# Mutating a minibinder against the THUMP domain of a probable tRNA sulfurtransferase

The binder covers a surface made of a helix, a neighbouring strand and nearby loops, where nonpolar side chains lie among charged ones. This surface belongs to the THUMP domain of the probable tRNA sulfurtransferase from Sulfurisphaera tokodaii. All structures and binding outcomes here are computed predictions, not measurements.

Target sequence: KGDFSKLSKVFGIASFSPADVISFSKLQDIVDFVKNKYAEKVKGKKFAIRVRRVGKHNFTSLDAAKVIGSSLYPYSSGVDLENPEIEIHVDIRQDYAYVYDKV

Starting binder, 93 residues: SRELPFMSEEEIEDLMRDFAELLVYGEPPSIDDYAEELVRRWAEKLRLSRRNTRALREYVRRLFEAVMAFDFKYGKPGGYTPRELYEVMREVQ

The two are predicted to dock like this:
Amino acid sequence: KGDFSKLSKVFGIASFSPADVISFSKLQDIVDFVKNKYAEKVKGKKFAIRVRRVGKHNFTSLDAAKVIGSSLYPYSSGVDLENPEIEIHVDIRQDYAYVYDKV
Amino acid sequence: SRELPFMSEEEIEDLMRDFAELLVYGEPPSIDDYAEELVRRWAEKLRLSRRNTRALREYVRRLFEAVMAFDFKYGKPGGYTPRELYEVMREVQ
């Protein structure tokens, strides 16, 4: 078995990481988790944040993307929404979220 | 502009104002949908061809990226008003 992520880069096949599932009561809970998980991984890289949200919250998907992105930006080389070196996904449900990435 | 020869400068400014309003008040479920919603509205409004719609999409996506990068770097508590975001768009385009 070879490293599938390296094969996908060689052949142009994108791959997603397994998702972490987290509980939250407020947006900051998600932000803290994502920052902890990805601060090291975005070092020296251009990144993108993708947020999808279903449920009743006091924040929008864009609100979440802004706060998450601001927390990671200082560690990164900047933002590239079309061609990121790492694409971070946060799929928010009512009281839990899926967090994963695509390289 | 040269990127959007089928739109007047006034139309481009109006597009930026619409985008600023959408970014502050809109609630699409995915952040990927903000740019597409603006493109859909303006493509319909101006009856754009597929080619011109593609050009508009590229412009709006680039503008969105620049605004998001600005917000990630310089964002403030409470966010920006539509007027403030419009001014950011003017600066980054």
């Amino acid at each position: 078995k070879g490293d599938f992520s390296k094969l996908s880069k060689v052949f142009g096949i994108a791959s997603f990481s397994p998702a972490d599932v987290i509980s939250f009561s407020k947006l900051q809970d998600i932000v803290d988790f994502v920052k902890n998980k990805y601060a090291e991984k975005v070092k020296g890289k251009k990144f993108a944040i993708r947020v999808r949200r279903v449920g009743k919250h006091n924040f929008t998907s864009l609100d979440a993307a802004k706060v998450i992105g601001s927390s990671l930006y200082p560690y990164s080389s900047g933002v590239d929404l079309e061609n990121p070196e790492i694409e971070i996904h946060v799929d928010i449900r009512q009281d839990y979220a899926y967090v994963y990435d695509k390289v | 502009s040269r990127e959007l020869p089928f739109m007047s400068e006034e139309e481009i400014e109006d597009l930026m104002r619409d985008f600023a309003e959408l970014l502050v008040y809109g609630e699409p479920p995915s952040i990927d949908d903000y740019a597409e919603e603006l493109v859909r509205r303006w493509a319909e409004k101006l009856r754009l061809s597929r080619r011109n719609t593609r050009a508009l999409r590229e412009y709006v996506r680039r503008l969105f990226e620049a605004v998001m990068a600005f917000d990630f770097k310089y964002g403030k508590p409470g966010g920006y008003t539509p007027r403030e975001l419009y001014e950011v768009m003017r600066e980054v385009q």

Each variant makes one mutation in the current lead, the best binder so far, and is compared with it. The starting binder is the first lead.

## Variant 1: Phe72 to Gln

Phe72, in the binder's third helix, rests against target Phe47, Ile49, Ala65, Lys66, Gly69, Tyr73 and Val79, and its backbone hydrogen-bonds to Ser70. The mutation to Gln is predicted to diminish binding greatly. The variant cannot be placed reliably on the target, probably because a polar amide suits this largely nonpolar pocket poorly.

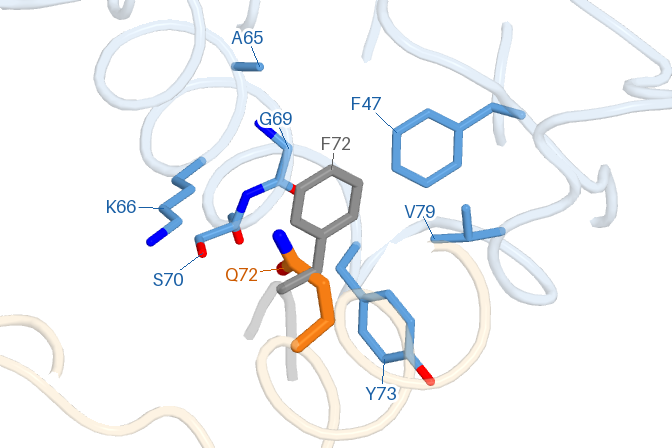
Phe72 to Gln, overlaid on the earlier pose, with the old side chain gray, the new one orange and target residues including Phe47, Tyr73 and Val79 blue. Each close-up shows one of several predicted models, with close polar atoms joined by dashes; the description keeps to bonds found in a majority of the models.

## Variant 2: Glu65 to Pro

Binder Glu65, also in the third helix, touches target Asp80 and Leu81 and hydrogen-bonds to the Leu81 backbone. With Pro here, the predicted effect is strongly negative, and no dependable binding arrangement emerges. Proline cannot form that side-chain bond and likely distorts the helix.

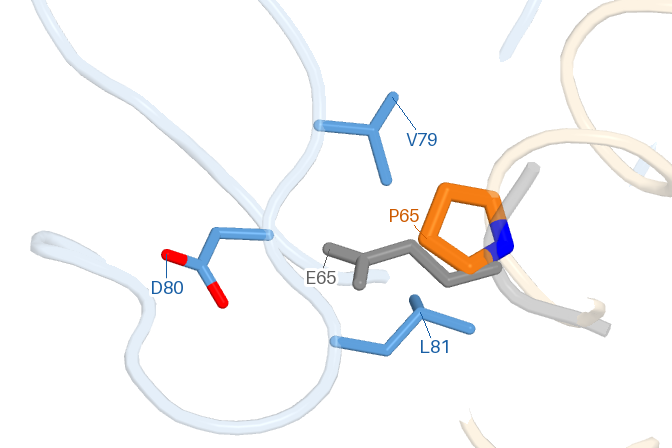
Glu65 to Pro, overlaid on the earlier pose, beside target Val79, Asp80 and Leu81.

## Variant 3: Ser30 to Gln

Ser30, in the loop before the binder's second helix, only grazes target Val51, Arg52 and Ser61. The Gln variant comes out far behind in the prediction, and its position on the target is uncertain. Such light contacts do not explain the loss, though the loop may lack room for a longer side chain.

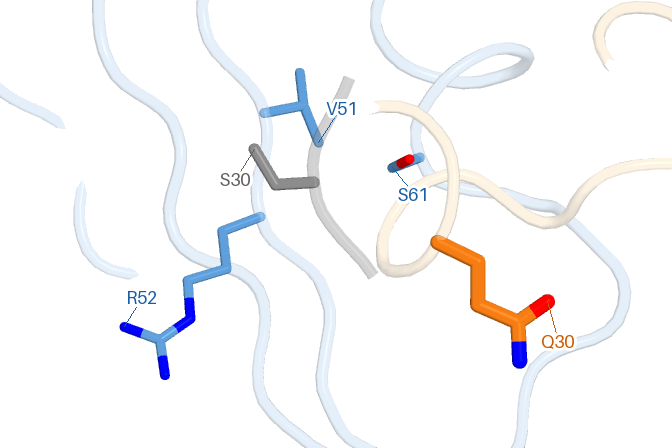
Ser30 to Gln, overlaid on the earlier pose, near target Val51, Arg52 and Ser61.

## Variant 4: Glu65 to Asn

In bonding to the backbone of target Leu81, binder Glu65 holds its negative charge close to that of target Asp80. The mutation to Asn is predicted to boost binding greatly, and this variant becomes the current lead.

Asn65 keeps the hydrogen bond and packing with Leu81 but no longer touches Asp80, and binder Met68 now reaches Leu81 too. The likely advantage is that a neutral amide preserves the bond while removing the repulsion between acids.

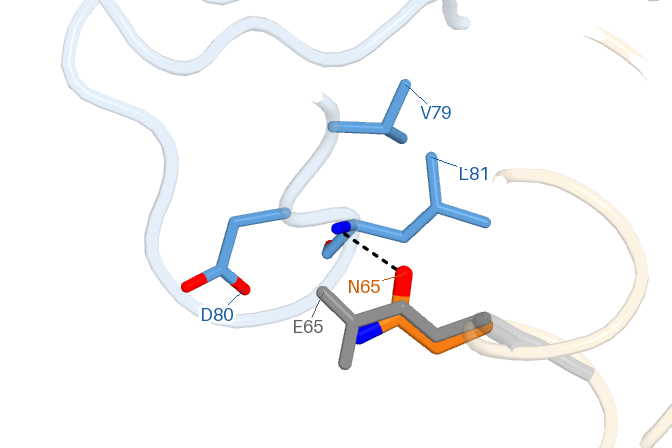
Glu65 to Asn, with target Val79, Asp80 and Leu81.

## Variant 5: Ala69 to Glu

One helical turn further along, binder Ala69 touches target Val79. The predicted effect of Glu is positive, so it joins Asn65 in the current lead.

Glu69 lies against target Tyr73 and Val79, hydrogen-bonding to the tyrosine and to the valine's backbone. Binder Asn65 also gains packing with Val79 and a bond to its backbone. The longer side chain seems to reach polar partners unavailable to alanine, helping fasten the helix to the target loop.

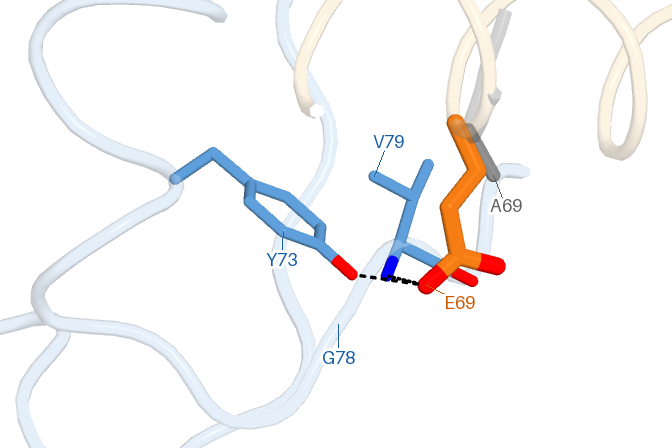
Ala69 to Glu, with target Tyr73, Gly78 and Val79.

## Variant 6: Glu69 to Pro

Binder Glu69 has both packing and hydrogen bonds with target Tyr73 and Val79. The Pro variant comes out far behind in the prediction and has no trustworthy docked position. As at binder position 65, proline probably both removes hydrogen bonds and strains the helix.

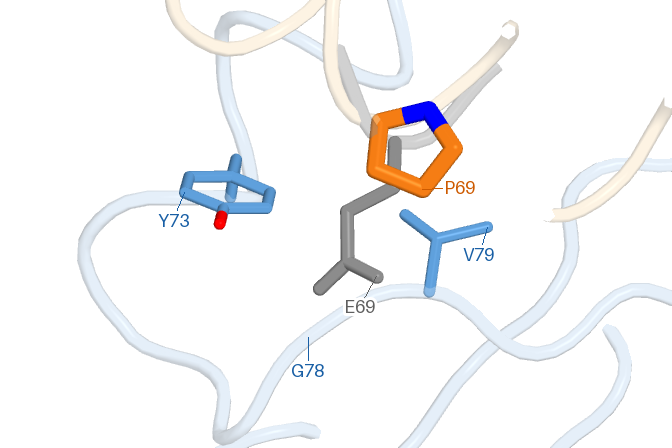
Glu69 to Pro, beside target Tyr73, Gly78 and Val79.

## Variant 7: Phe72 to Tyr

Binder Phe72 occupies the pocket that includes target Phe47, Ile49 and Ala65, and Tyr adds a hydroxyl to its ring. Predicted binding is essentially unchanged, and the current lead keeps Phe.

Tyr72 touches target Phe47, Lys66, Gly69, Ser70, Tyr73 and Val79 and hydrogen-bonds to the Ala65 backbone. That bond may offset the lost Ile49 contact and backbone bond to Ser70.

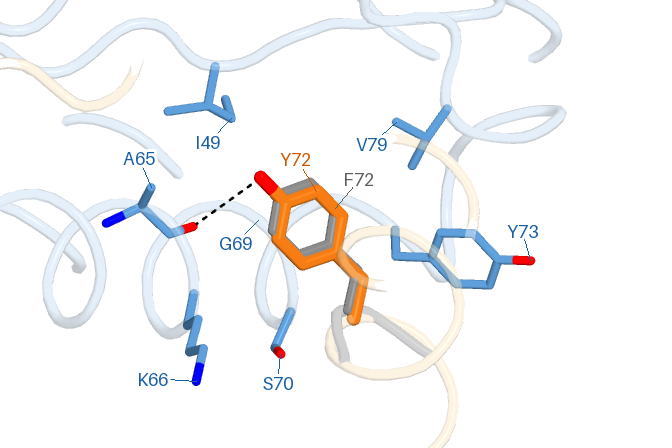
Phe72 to Tyr, among target residues including Ile49, Ala65 and Tyr73.

## Variant 8: Ile31 to Lys

Ile31, in the binder's second helix, contacts target Arg50, Val51, Leu62 and Ala65, while its backbone hydrogen-bonds to Ser61 and to the Val51 backbone. Lys is predicted to diminish binding sharply, leaving the complex poorly defined. A long, positive side chain probably fits badly in this partly nonpolar site beside Arg50.

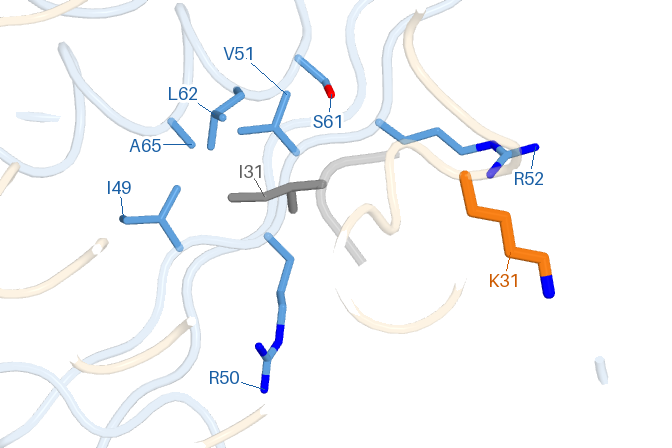
Ile31 to Lys, overlaid on the earlier pose, near target Arg50, Val51, Ser61 and Leu62.

## Variant 9: Tyr34 to Phe

Binder Tyr34, in the second helix, leans on target Leu62. The mutation to Phe removes just the hydroxyl, and the predicted effect is strongly negative.

Phe34 makes no lasting contact with the target. Binder Pro29 also loses its backbone bond with target Arg53, and binder Ile31 and Asn65 lose their packing against target Val51 and Val79, respectively. The hydroxyl may help position this region, but the contacts do not show how.

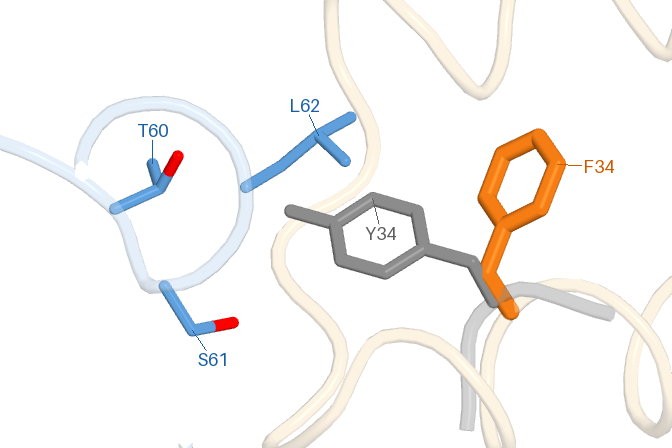
Tyr34 to Phe, with target Thr60, Ser61 and Leu62.

## Variant 10: Phe72 to Ile

The ring of binder Phe72 reaches past the target helix to strand residues Phe47 and Ile49. The Ile variant comes out behind in the prediction.

Ile72 keeps the backbone bond to target Ser70, but its packing narrows to Gly69, Tyr73 and Val79. Binder Arg61 loses its salt bridge with target Glu82, and binder Asn65 its bond to target Val79. A shorter, branched side chain may seat the helix less well.

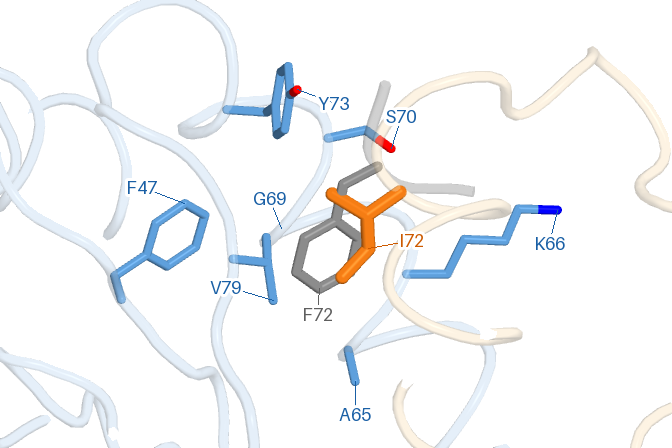
Phe72 to Ile, among target residues including Phe47, Gly69, Tyr73 and Val79.

## Variant 11: Pro29 to Val

Binder Pro29, in the loop, forms a backbone-to-backbone hydrogen bond with target Arg53. Val is predicted to diminish binding. It keeps that bond and adds contact with target Arg52, while binder Met68 loses touch with target Leu81. Proline's rigidity may be worth more to this loop than extra packing.

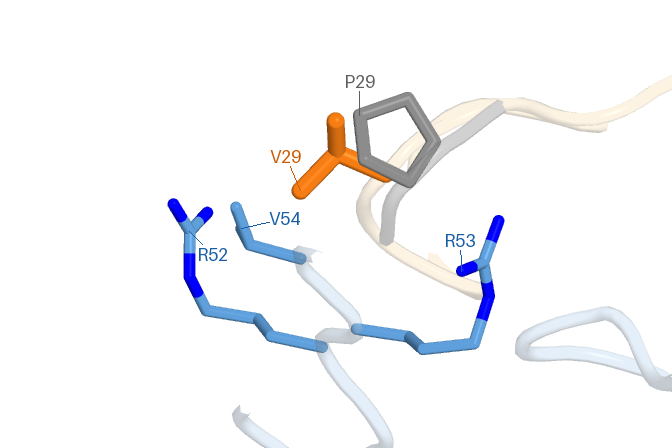
Pro29 to Val, with target Arg52, Arg53 and Val54.

## Variant 12: Phe72 to Leu

Binder Phe72 spans the target pocket from Lys66 to Phe47 and Val79. With Leu in its place, the predicted effect is strongly negative.

Leu72 touches only target Lys66, Gly69, Ser70 and Tyr73. Binder Met68 gains contact with target Lys66, but binder Glu69 no longer rests on target Val79. Nonpolar character alone appears insufficient here.

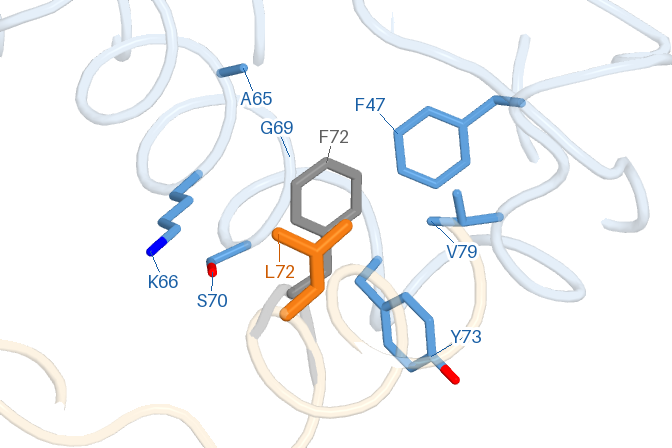
Phe72 to Leu, among target residues including Lys66, Gly69, Ser70 and Tyr73.

## Variant 13: Leu23 to Asn

Leu23, in the binder's first helix, meets target Leu62. The Asn variant comes out far behind in the prediction.

Asn23 has no consistent target partner. Binder Pro29 and Ile31 lose their backbone bonds with target Arg53 and Val51, and Ile31 also parts from target Arg50. The leucine plausibly supports a nonpolar cluster that keeps this stretch aligned with the target strand.

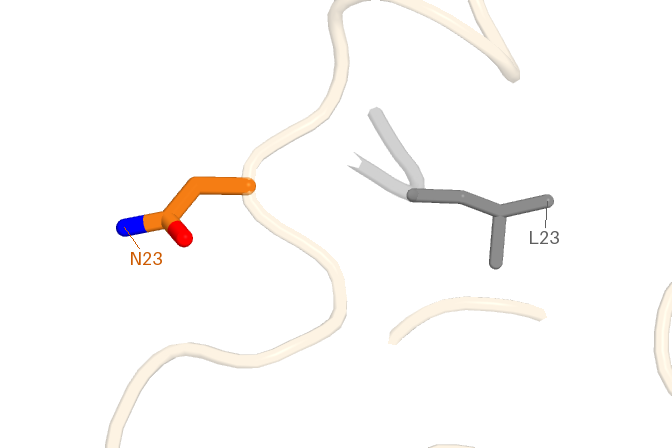
Leu23 to Asn, with the old binder overlaid on the new pose and no target residue near enough to draw.

## Variant 14: Pro29 to Leu

Binder Pro29 meets target Arg53 through its backbone. The mutation to Leu is predicted to diminish binding greatly. Leu29 retains the hydrogen bond, so the contacts do not account for the drop. As with Val, losing proline's restraint on the loop is a possible cause.

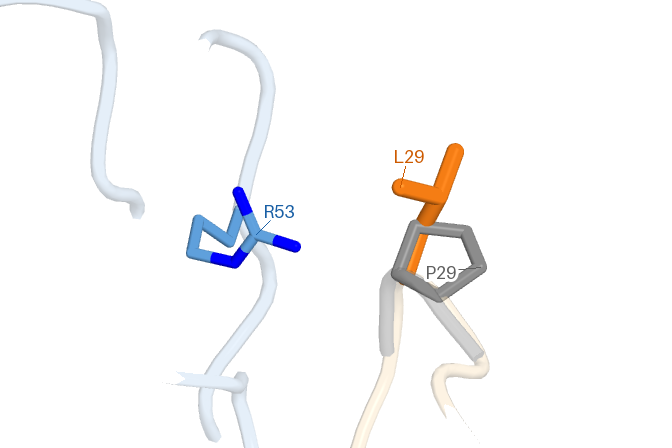
Pro29 to Leu, beside target Arg53.

## Variant 15: Ile31 to Thr

Binder Ile31 sits among target Arg50, Val51, Leu62 and Ala65, with backbone bonds to Val51 and Ser61. The Thr variant comes out ahead in the prediction and becomes the current lead, retaining Asn65 and Glu69.

Thr31 touches target Val51, Ser61 and Leu62. It keeps the backbone pairing with Val51 and adds a side-chain hydrogen bond to that residue's backbone. Threonine is compact and branched like isoleucine, and its hydroxyl's hold on the strand likely outweighs the contacts given up.

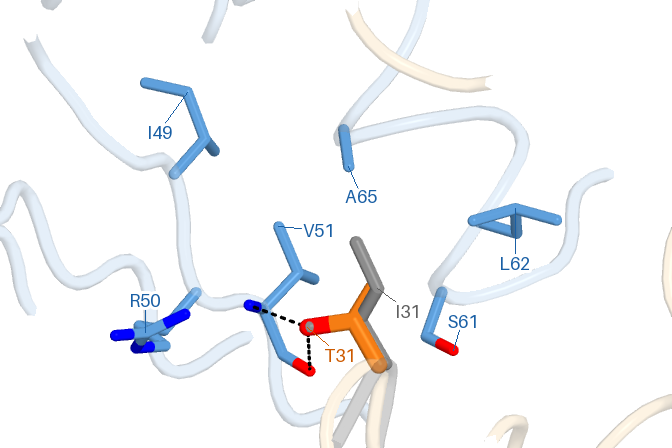
Ile31 to Thr, among target residues including Val51, Ser61 and Leu62.

## Variant 16: Phe72 to Met

In the current lead, binder Phe72 still contacts the full target pocket, including Phe47, Ile49 and Val79. The Met variant comes out about level in the prediction, and Phe stays.

Met72 touches target Lys66, Gly69 and Tyr73 and keeps the backbone bond to Ser70, while binder Met68 gains contact with Lys66. Binder Asp32 loses its salt bridge with target Arg50, binder Asn65 its packing with target Val79, and binder Asp71 its backbone bond to target Ser70. Methionine's flexibility may compensate, though the contacts leave the tie unexplained.

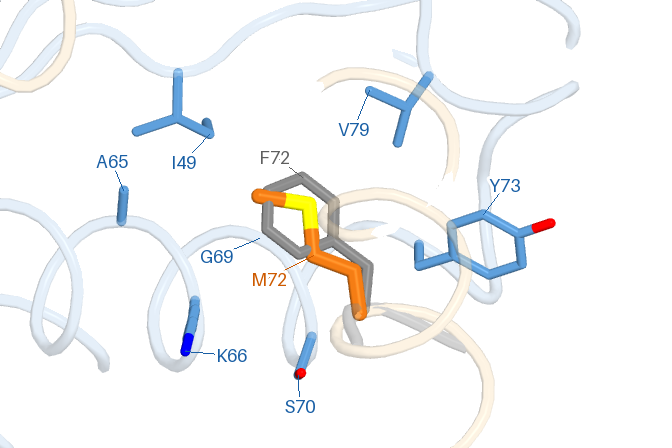
Phe72 to Met, among target residues including Lys66, Gly69, Ser70 and Tyr73.

## Variant 17: Phe72 to Leu

Leu again replaces binder Phe72, whose ring lies between target Phe47, Lys66 and Val79, this time in the lead carrying Thr31. The predicted effect is negative.

Leu72 touches target Lys66, Gly69 and Tyr73 without the backbone bond to Ser70. Binder Met68, Asn65 and Asp71 change contacts as in the Met variant. Because Met and Leu rest on the same target residues, reduced packing cannot be the whole reason. Leucine's branched shape or the missing bond may contribute.

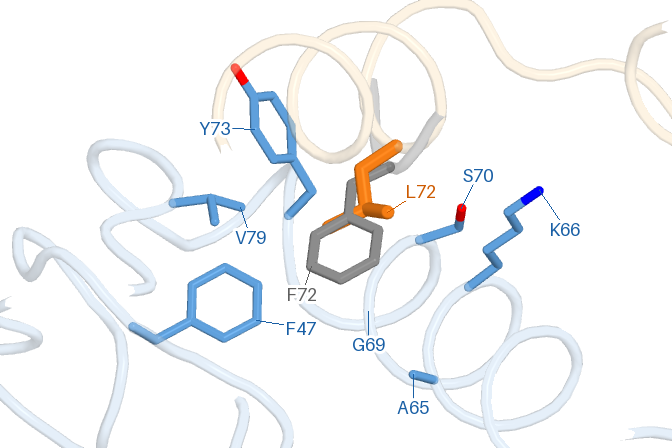
Phe72 to Leu, with target residues including Phe47, Lys66, Gly69 and Tyr73.

## The final design

The best design overall is variant 15, which combines Ile31 to Thr, Glu65 to Asn and Ala69 to Glu. It comes out far ahead of the starting binder in the prediction, and its interface is modelled with confidence.

Final sequence: SRELPFMSEEEIEDLMRDFAELLVYGEPPSTDDYAEELVRRWAEKLRLSRRNTRALREYVRRLFNAVMEFDFKYGKPGGYTPRELYEVMREVQ

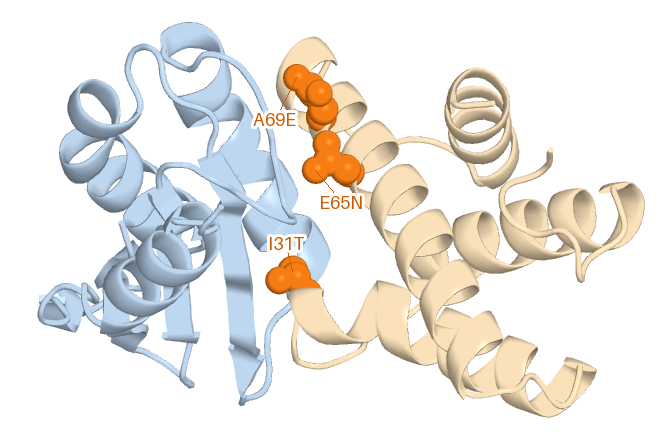
The whole final complex, with the target pale blue, the binder pale orange and the mutated side chains Thr31, Asn65 and Glu69 as orange spheres.

## What this target wants from a binder

In the pocket beside target Gly69 and Tyr73, the predictions favor an aromatic or long, flexible nonpolar side chain at binder position 72: Phe, with Tyr and Met about equal. Target Leu62 is covered by binder Leu23, Thr31, Tyr34, Phe64 and Met68, although the last two are not tested by mutation.

Where the target offers backbone groups, the predictions favor side chains that hydrogen-bond to them. These are a compact Thr at binder position 31 for target Val51, a neutral Asn at 65 for target Val79 and Leu81, and Glu at 69 for target Val79, with a further bond to the Tyr73 side chain. The binder loop along the target strand fares best with Pro29 and Ser30.

The predictions disfavor an acid at binder position 65 next to target Asp80, proline at helical positions 65 and 69, Lys at 31, and Gln, Ile or Leu at 72. They also argue for care at lightly contacting positions, since Asn at 23, Leu at 29, Gln at 30 and Phe at 34 each carry a large predicted cost.